# Side-chain replacements in a minibinder against a DUF2513 domain-containing protein

The target was a DUF2513 domain-containing protein.

Target sequence: MELKPDLVRETLLAIEKTGFREKLNFKDLYDRLEESKHYDPDDVAYTLKKLIEGGLVFGSASDNLGYIAEELTFEGHEFLNNIRENSVWESTRNVISTVGGASLKVFGDVAKYFVKSKLREYGVITN

Starting binder: NKEVERAIEVLRGLIQEAEENGEDASEVIRVFAAFLKIQGLENYVPKFDGLSEEARERLKKLLQ

All structures and outcomes here were computed rather than measured, so each statement about binding is a prediction from a modelled interface.

## A7I/V10T/E27M

The A7I/V10T/E27M variant had greatly reduced predicted binding against the starting design, which remained the reference. Originally, binder A7 grazed target V95 and F114, V10 sat against target V110, Y113 and F114, and E27 hydrogen-bonded to target S103. The variant could not be placed reliably on the target, and the loss cannot be assigned to any one replacement.

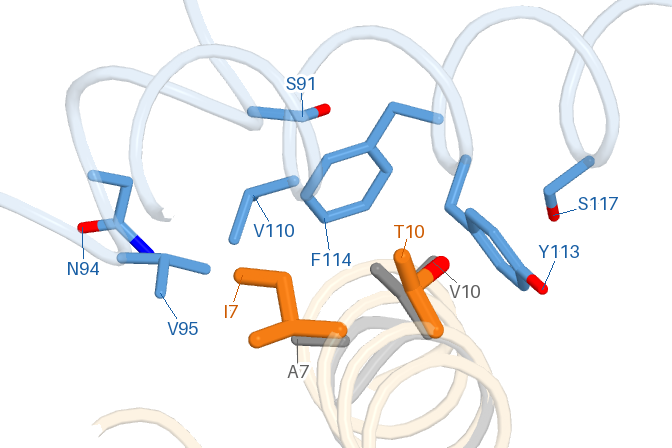
V10T and A7I laid onto the earlier pose, with old side chains gray, new ones orange and target residues, including V95, V110, Y113 and F114, blue. These views use one predicted model apiece and draw its polar contacts as dashes; only those that persist from model to model count as bonds in the text.

## E27Q

On its own, E27Q sharply reduced predicted binding. In the reference, E27 on the binder's second helix lay against target S103 and V106, hydrogen-bonding to both the backbone and side chain of S103. Glutamine is about the same size but swaps the carboxylate for a neutral amide. It gave no dependable pose, which suggests that the charge or the hydrogen-bond accepting ability of glutamate mattered.

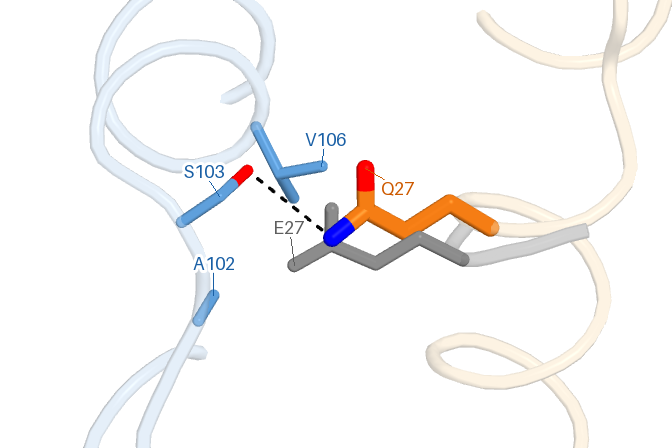
E27Q beside target A102, S103 and V106.

## L11R/E27W/F35Y

With L11R/E27W/F35Y, predicted binding was greatly reduced. Binder L11 had rested on target V95, and F35 on target V95, T98 and V99. No convincing complex emerged, but adding a charge and a hydroxyl to this mostly nonpolar patch may have compounded the loss of the binder's E27 carboxylate.

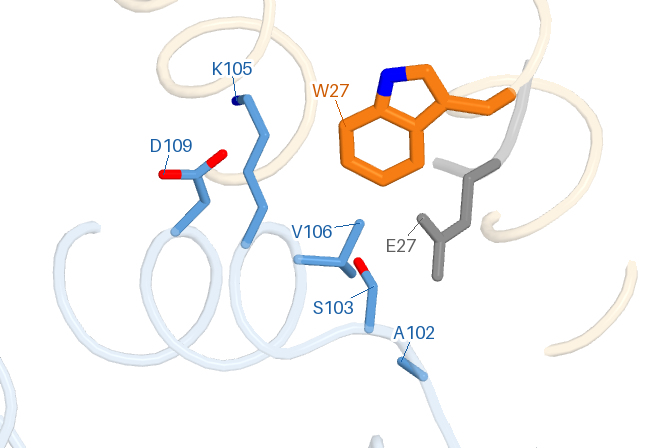
E27W laid onto the earlier pose, near target S103, K105, V106 and D109.

## A34S

A34S improved predicted binding and became the reference. Alanine and serine at this second-helix position both touched target V99, so the contacts do not explain the gain. Serine adds a hydroxyl with little extra bulk, although it showed no hydrogen bond to the target in this model.

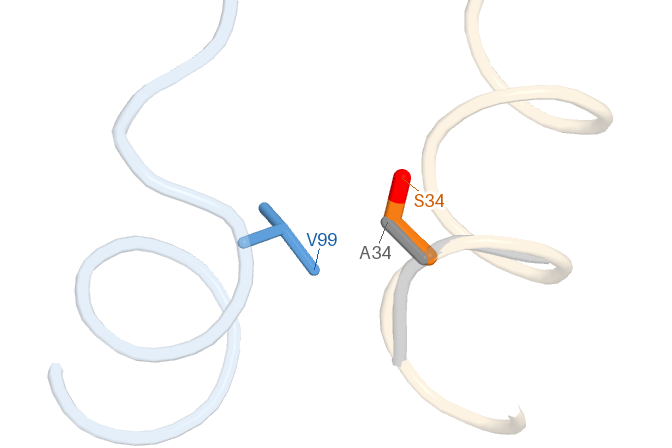
A34S next to target V99.

## E27F/I38W

Predicted binding was heavily reduced by E27F/I38W. Phenylalanine cannot reproduce the hydrogen bonds from binder E27 to target S103, and tryptophan is much bulkier than binder I38, which had leaned on target T98. Either could have contributed, but there was no trustworthy pose to inspect.

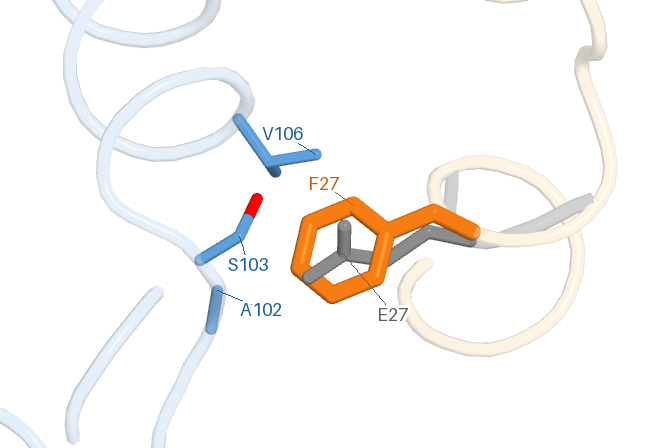
E27F laid onto the earlier pose, with target A102, S103 and V106.

## G13E/V45A

The G13E/V45A variant improved predicted binding, and both replacements joined A34S in the reference. G13, on the binder's first helix, had offered only a backbone hydrogen bond to target Y113. Glutamate instead laid its side chain against that ring and formed a salt bridge with target R120. Binder loop position 45 made no lasting target contact as either residue, so G13E is the likelier cause, though it was not tested alone.

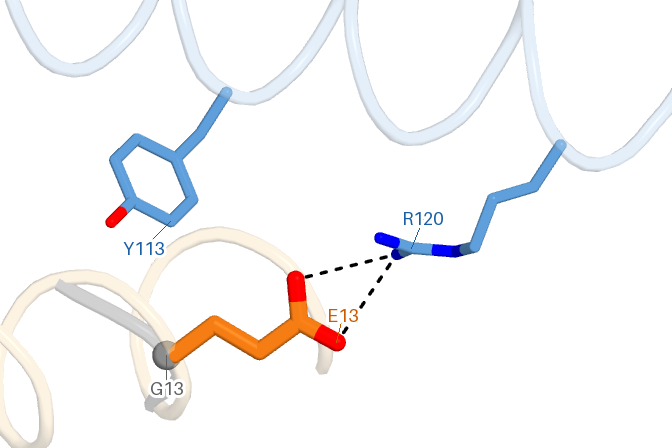
G13E with target Y113 and R120.

## I38V

I38V left predicted binding essentially unchanged and was not carried forward. Both branched side chains at this second-helix position rested on target T98, so the extra carbon of isoleucine apparently added little.

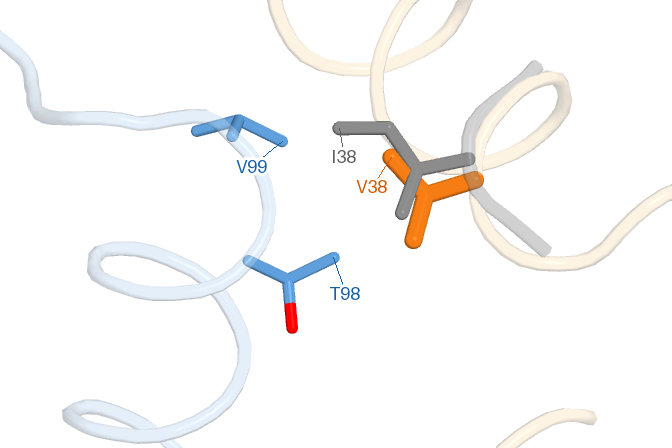
I38V near target T98 and V99.

## E3L/F35A/I38S

Combining E3L/F35A/I38S greatly reduced predicted binding. Binder position 3 lost its hydrogen bond to target S91 and only brushed T98. Binder position 35 traded target V95 and T98 for V99, while S38 made no stable contact. The binder shifted, and its R6 lost a salt bridge to target E121. Shrinking two hydrophobic side chains together plausibly left the second helix poorly supported, although E3L may also have contributed.

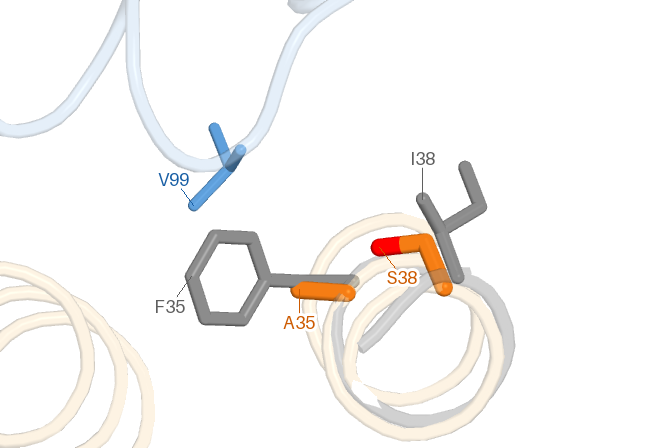
F35A and I38S near target V99, with the old binder laid onto the new pose.

## L14Y/E27Y/F35H

For L14Y/E27Y/F35H, predicted binding was severely reduced. L14, on the binder's first helix, had fitted among target D109, V110 and Y113, where tyrosine may be too large. The variant also gave up the E27 carboxylate and put a more polar ring where F35 had met target V95 and T98. Without a reliable pose, these remain possible explanations only.

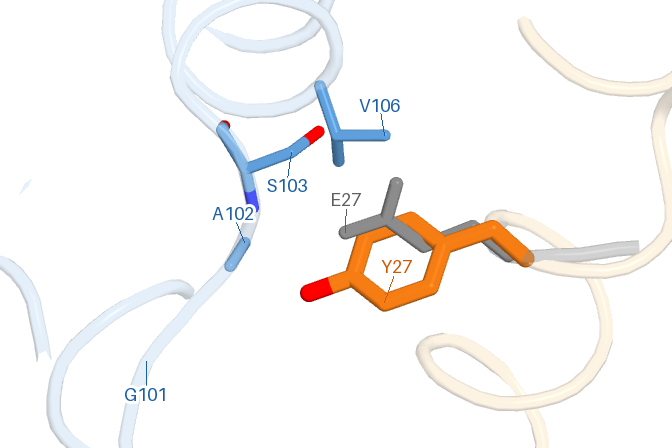
E27Y laid onto the earlier pose, beside target G101, A102, S103 and V106.

## E27Q on the A34S/G13E/V45A background

Repeated on the updated reference, E27Q again greatly reduced predicted binding. Binder Q27 kept a hydrogen bond to target S103 but lost the one to its backbone, and lay against target K105 instead of V106. The binder moved, gaining a salt bridge from its E17 to target K116 but losing the one from R6 to target E121. This points to the backbone hydrogen bond as part of what held the pose.

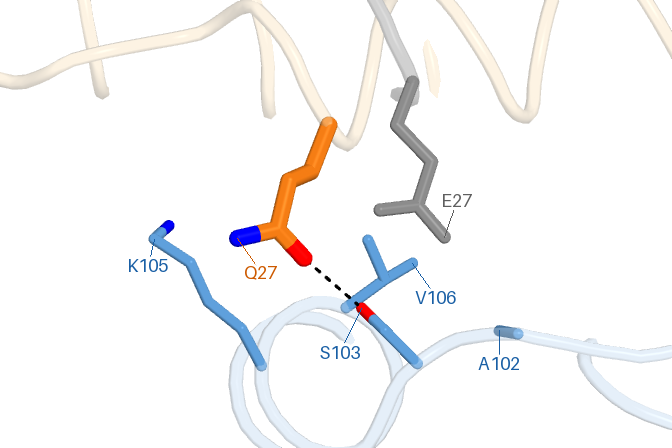
E27Q with target A102, S103, K105 and V106.

## A7E

A7E reduced predicted binding. Where alanine on the binder's first helix had only skimmed target V95 and F114, glutamate pressed against both and hydrogen-bonded to target N94. The added contacts do not explain the decline, though the cost of partly burying a charge between nonpolar side chains might.

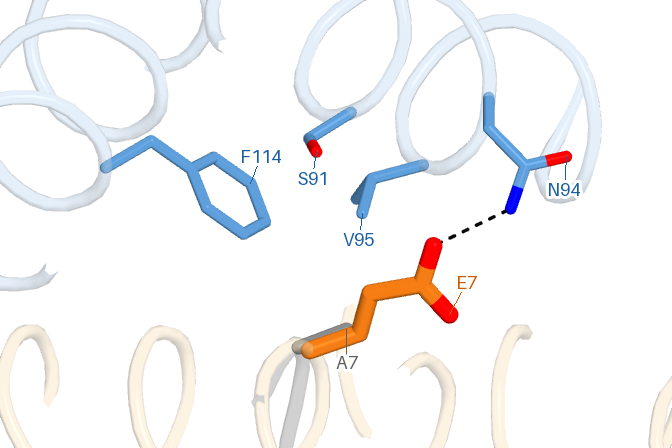
A7E among target S91, N94, V95 and F114.

## R6K/L11M/A18Y

Predicted binding improved with R6K/L11M/A18Y, which became the reference. All three replacements lay on the binder's first helix. K6 kept the salt bridge to target E121, gave up arginine's contacts with target F114 and S117, and no longer sat close to the positive target K118. The flexible M11 retained target V95 and also reached V110. Where A18 had made no lasting contact, Y18 lay against target K105 and D109 and hydrogen-bonded to D109.

Elsewhere, binder A7, V28 and V31 gained packing against target F114, V106 and V95 respectively, while binder E3 lost target S91 and binder S34 lost target V99. Broader packing and less charge repulsion could both have helped, but no single replacement can take the credit.

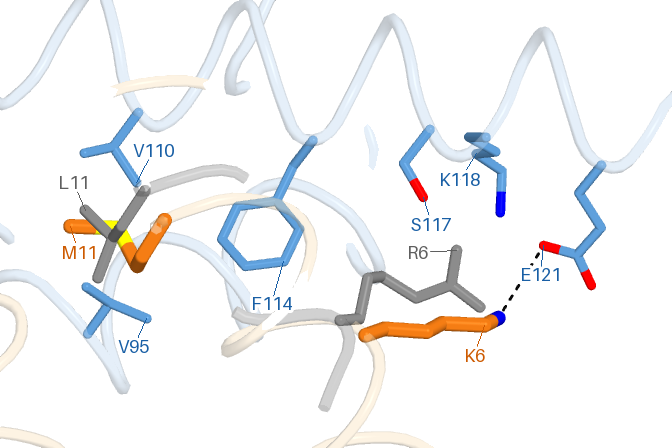
R6K and L11M with target V95, V110, F114, S117, K118 and E121.

## E13G/Y18I/R30K

E13G/Y18I/R30K strongly reduced predicted binding. Binder G13 lost the salt bridge to target R120 and scarcely reached Y113, while I18 only grazed target D109, with no hydrogen bond. Binder position 30 lost a marginal contact with target V99. The pose shifted and binder K6 parted from target E121, consistent with positions 13 and 18 having helped to hold the first helix in place.

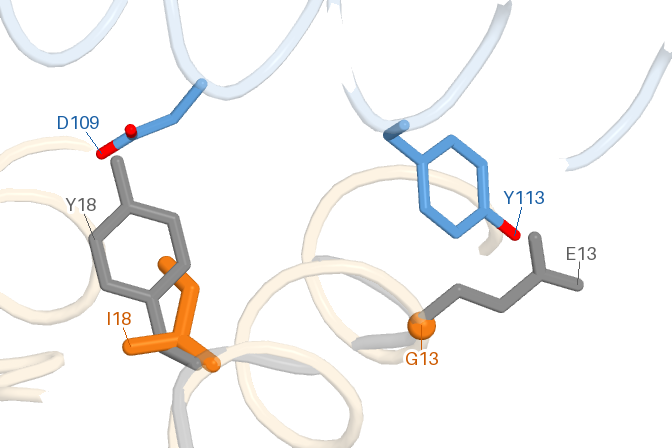
Y18I and E13G near target D109 and Y113, with the old binder laid onto the new pose.

## E27R

The single replacement E27R greatly reduced predicted binding. Arginine made only glancing contact with target S103 and V106, and binder F35 lost its contact with target N94. An arginine side chain donates hydrogen bonds where glutamate accepts them, which probably explains why the bonds to target S103 disappeared.

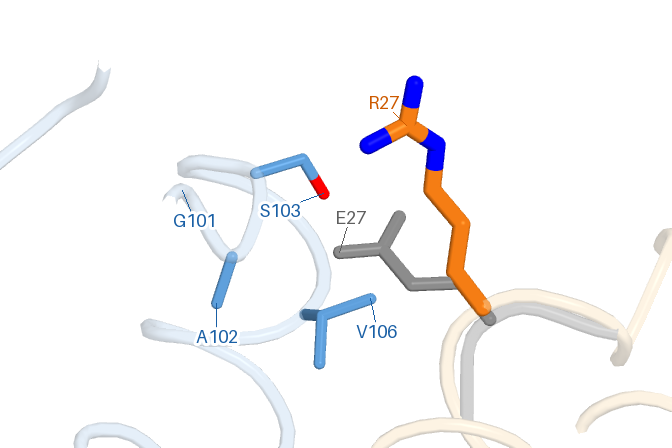
E27R beside target G101, A102, S103 and V106.

## M11L/E13G/S34A

Restoring three starting residues with M11L/E13G/S34A reduced predicted binding. Binder L11 no longer reached target V110, and G13 exchanged its packing and the salt bridge to target R120 for a backbone hydrogen bond to target Y113. In the reference, binder S34 by now hydrogen-bonded to the backbone and side chain of target T98, whereas alanine simply touched V99. A new salt bridge from binder E17 to target K116 apparently did not make up for these losses.

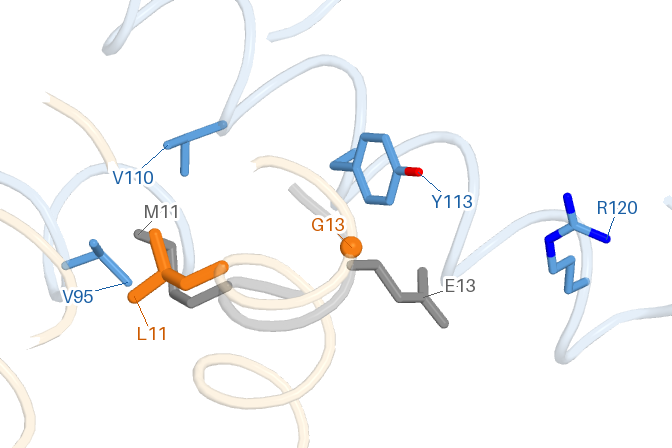
M11L and E13G with target V95, V110, Y113 and R120.

## E27K

With E27K, predicted binding was sharply reduced. Like arginine, lysine lost the hydrogen bonds to target S103 and hardly met S103 or V106, and binder F35 again lost target N94. Since neutral glutamine also fared badly, the missing carboxylate is a more consistent explanation than the added positive charge alone.

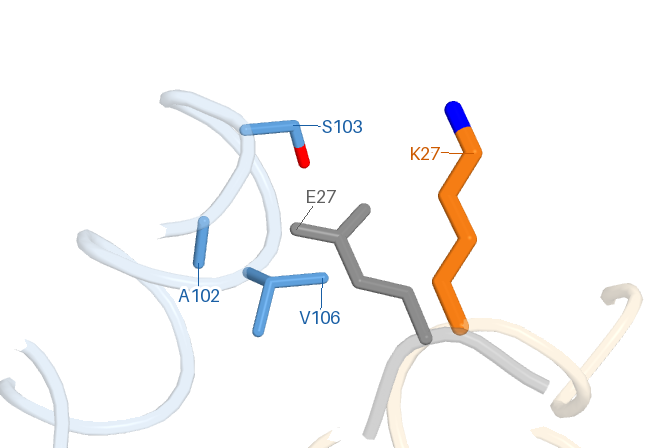
E27K near target A102, S103 and V106.

## V10A/F35V/L51I

The V10A/F35V/L51I variant showed greatly reduced predicted binding. Binder A10 kept target Y113 but lost F114. Binder V35 touched target V95 and F114 but lost phenylalanine's contacts with N94 and T98, including a backbone hydrogen bond to T98. Binder loop position 51 had no stable target contact before or after. The pose shifted and binder K6 lost target E121, perhaps because the helices moved to fill the space left by smaller side chains.

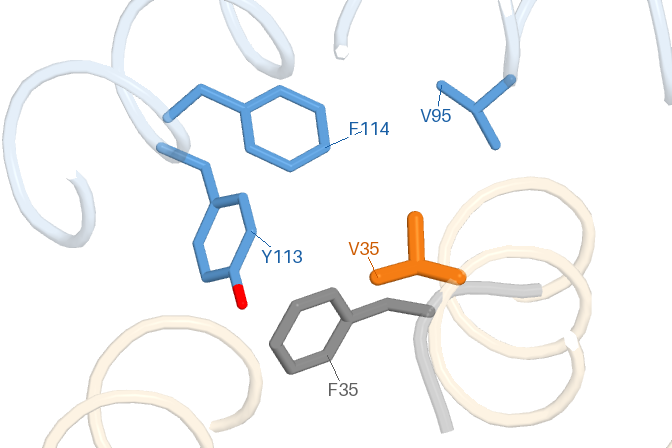
F35V with target V95, Y113 and F114, with the old binder laid onto the new pose.

## The best design and what the predictions favor

The best design was the reference carrying R6K/L11M/G13E/A18Y/A34S/V45A. Its predicted binding was greatly improved over the start, and its interface was modelled with confidence.

Final binder: NKEVEKAIEVMRELIQEYEENGEDASEVIRVFASFLKIQGLENYAPKFDGLSEEARERLKKLLQ

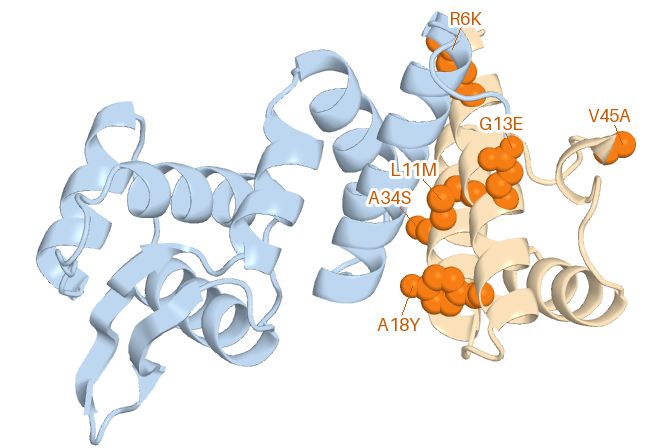
The whole final complex, with the target pale blue, the binder pale orange and side chains that differ from the start as orange spheres.

Most clearly, the predictions favor glutamate at binder position 27, hydrogen-bonded to target S103. Every variant that replaced it fared far worse, including those with only a change to glutamine, arginine or lysine.

They also favor a well-filled hydrophobic face, with binder V10, M11, L14, V31 and F35 covering target V95, T98, V99, V110, Y113 and F114. Near target T98, serine was preferred to alanine at binder position 34, and either isoleucine or valine served at 38. Around that face, the favored design paired binder K6 with target E121, binder E13 with target R120, and binder Y18 with target K105 and D109, although these were only tested in combinations.

Beyond keeping E27, the predictions argue against glutamate at binder position 7 and, on the evidence of combined replacements, against shrinking binder V10 or F35 or giving up E13 and Y18.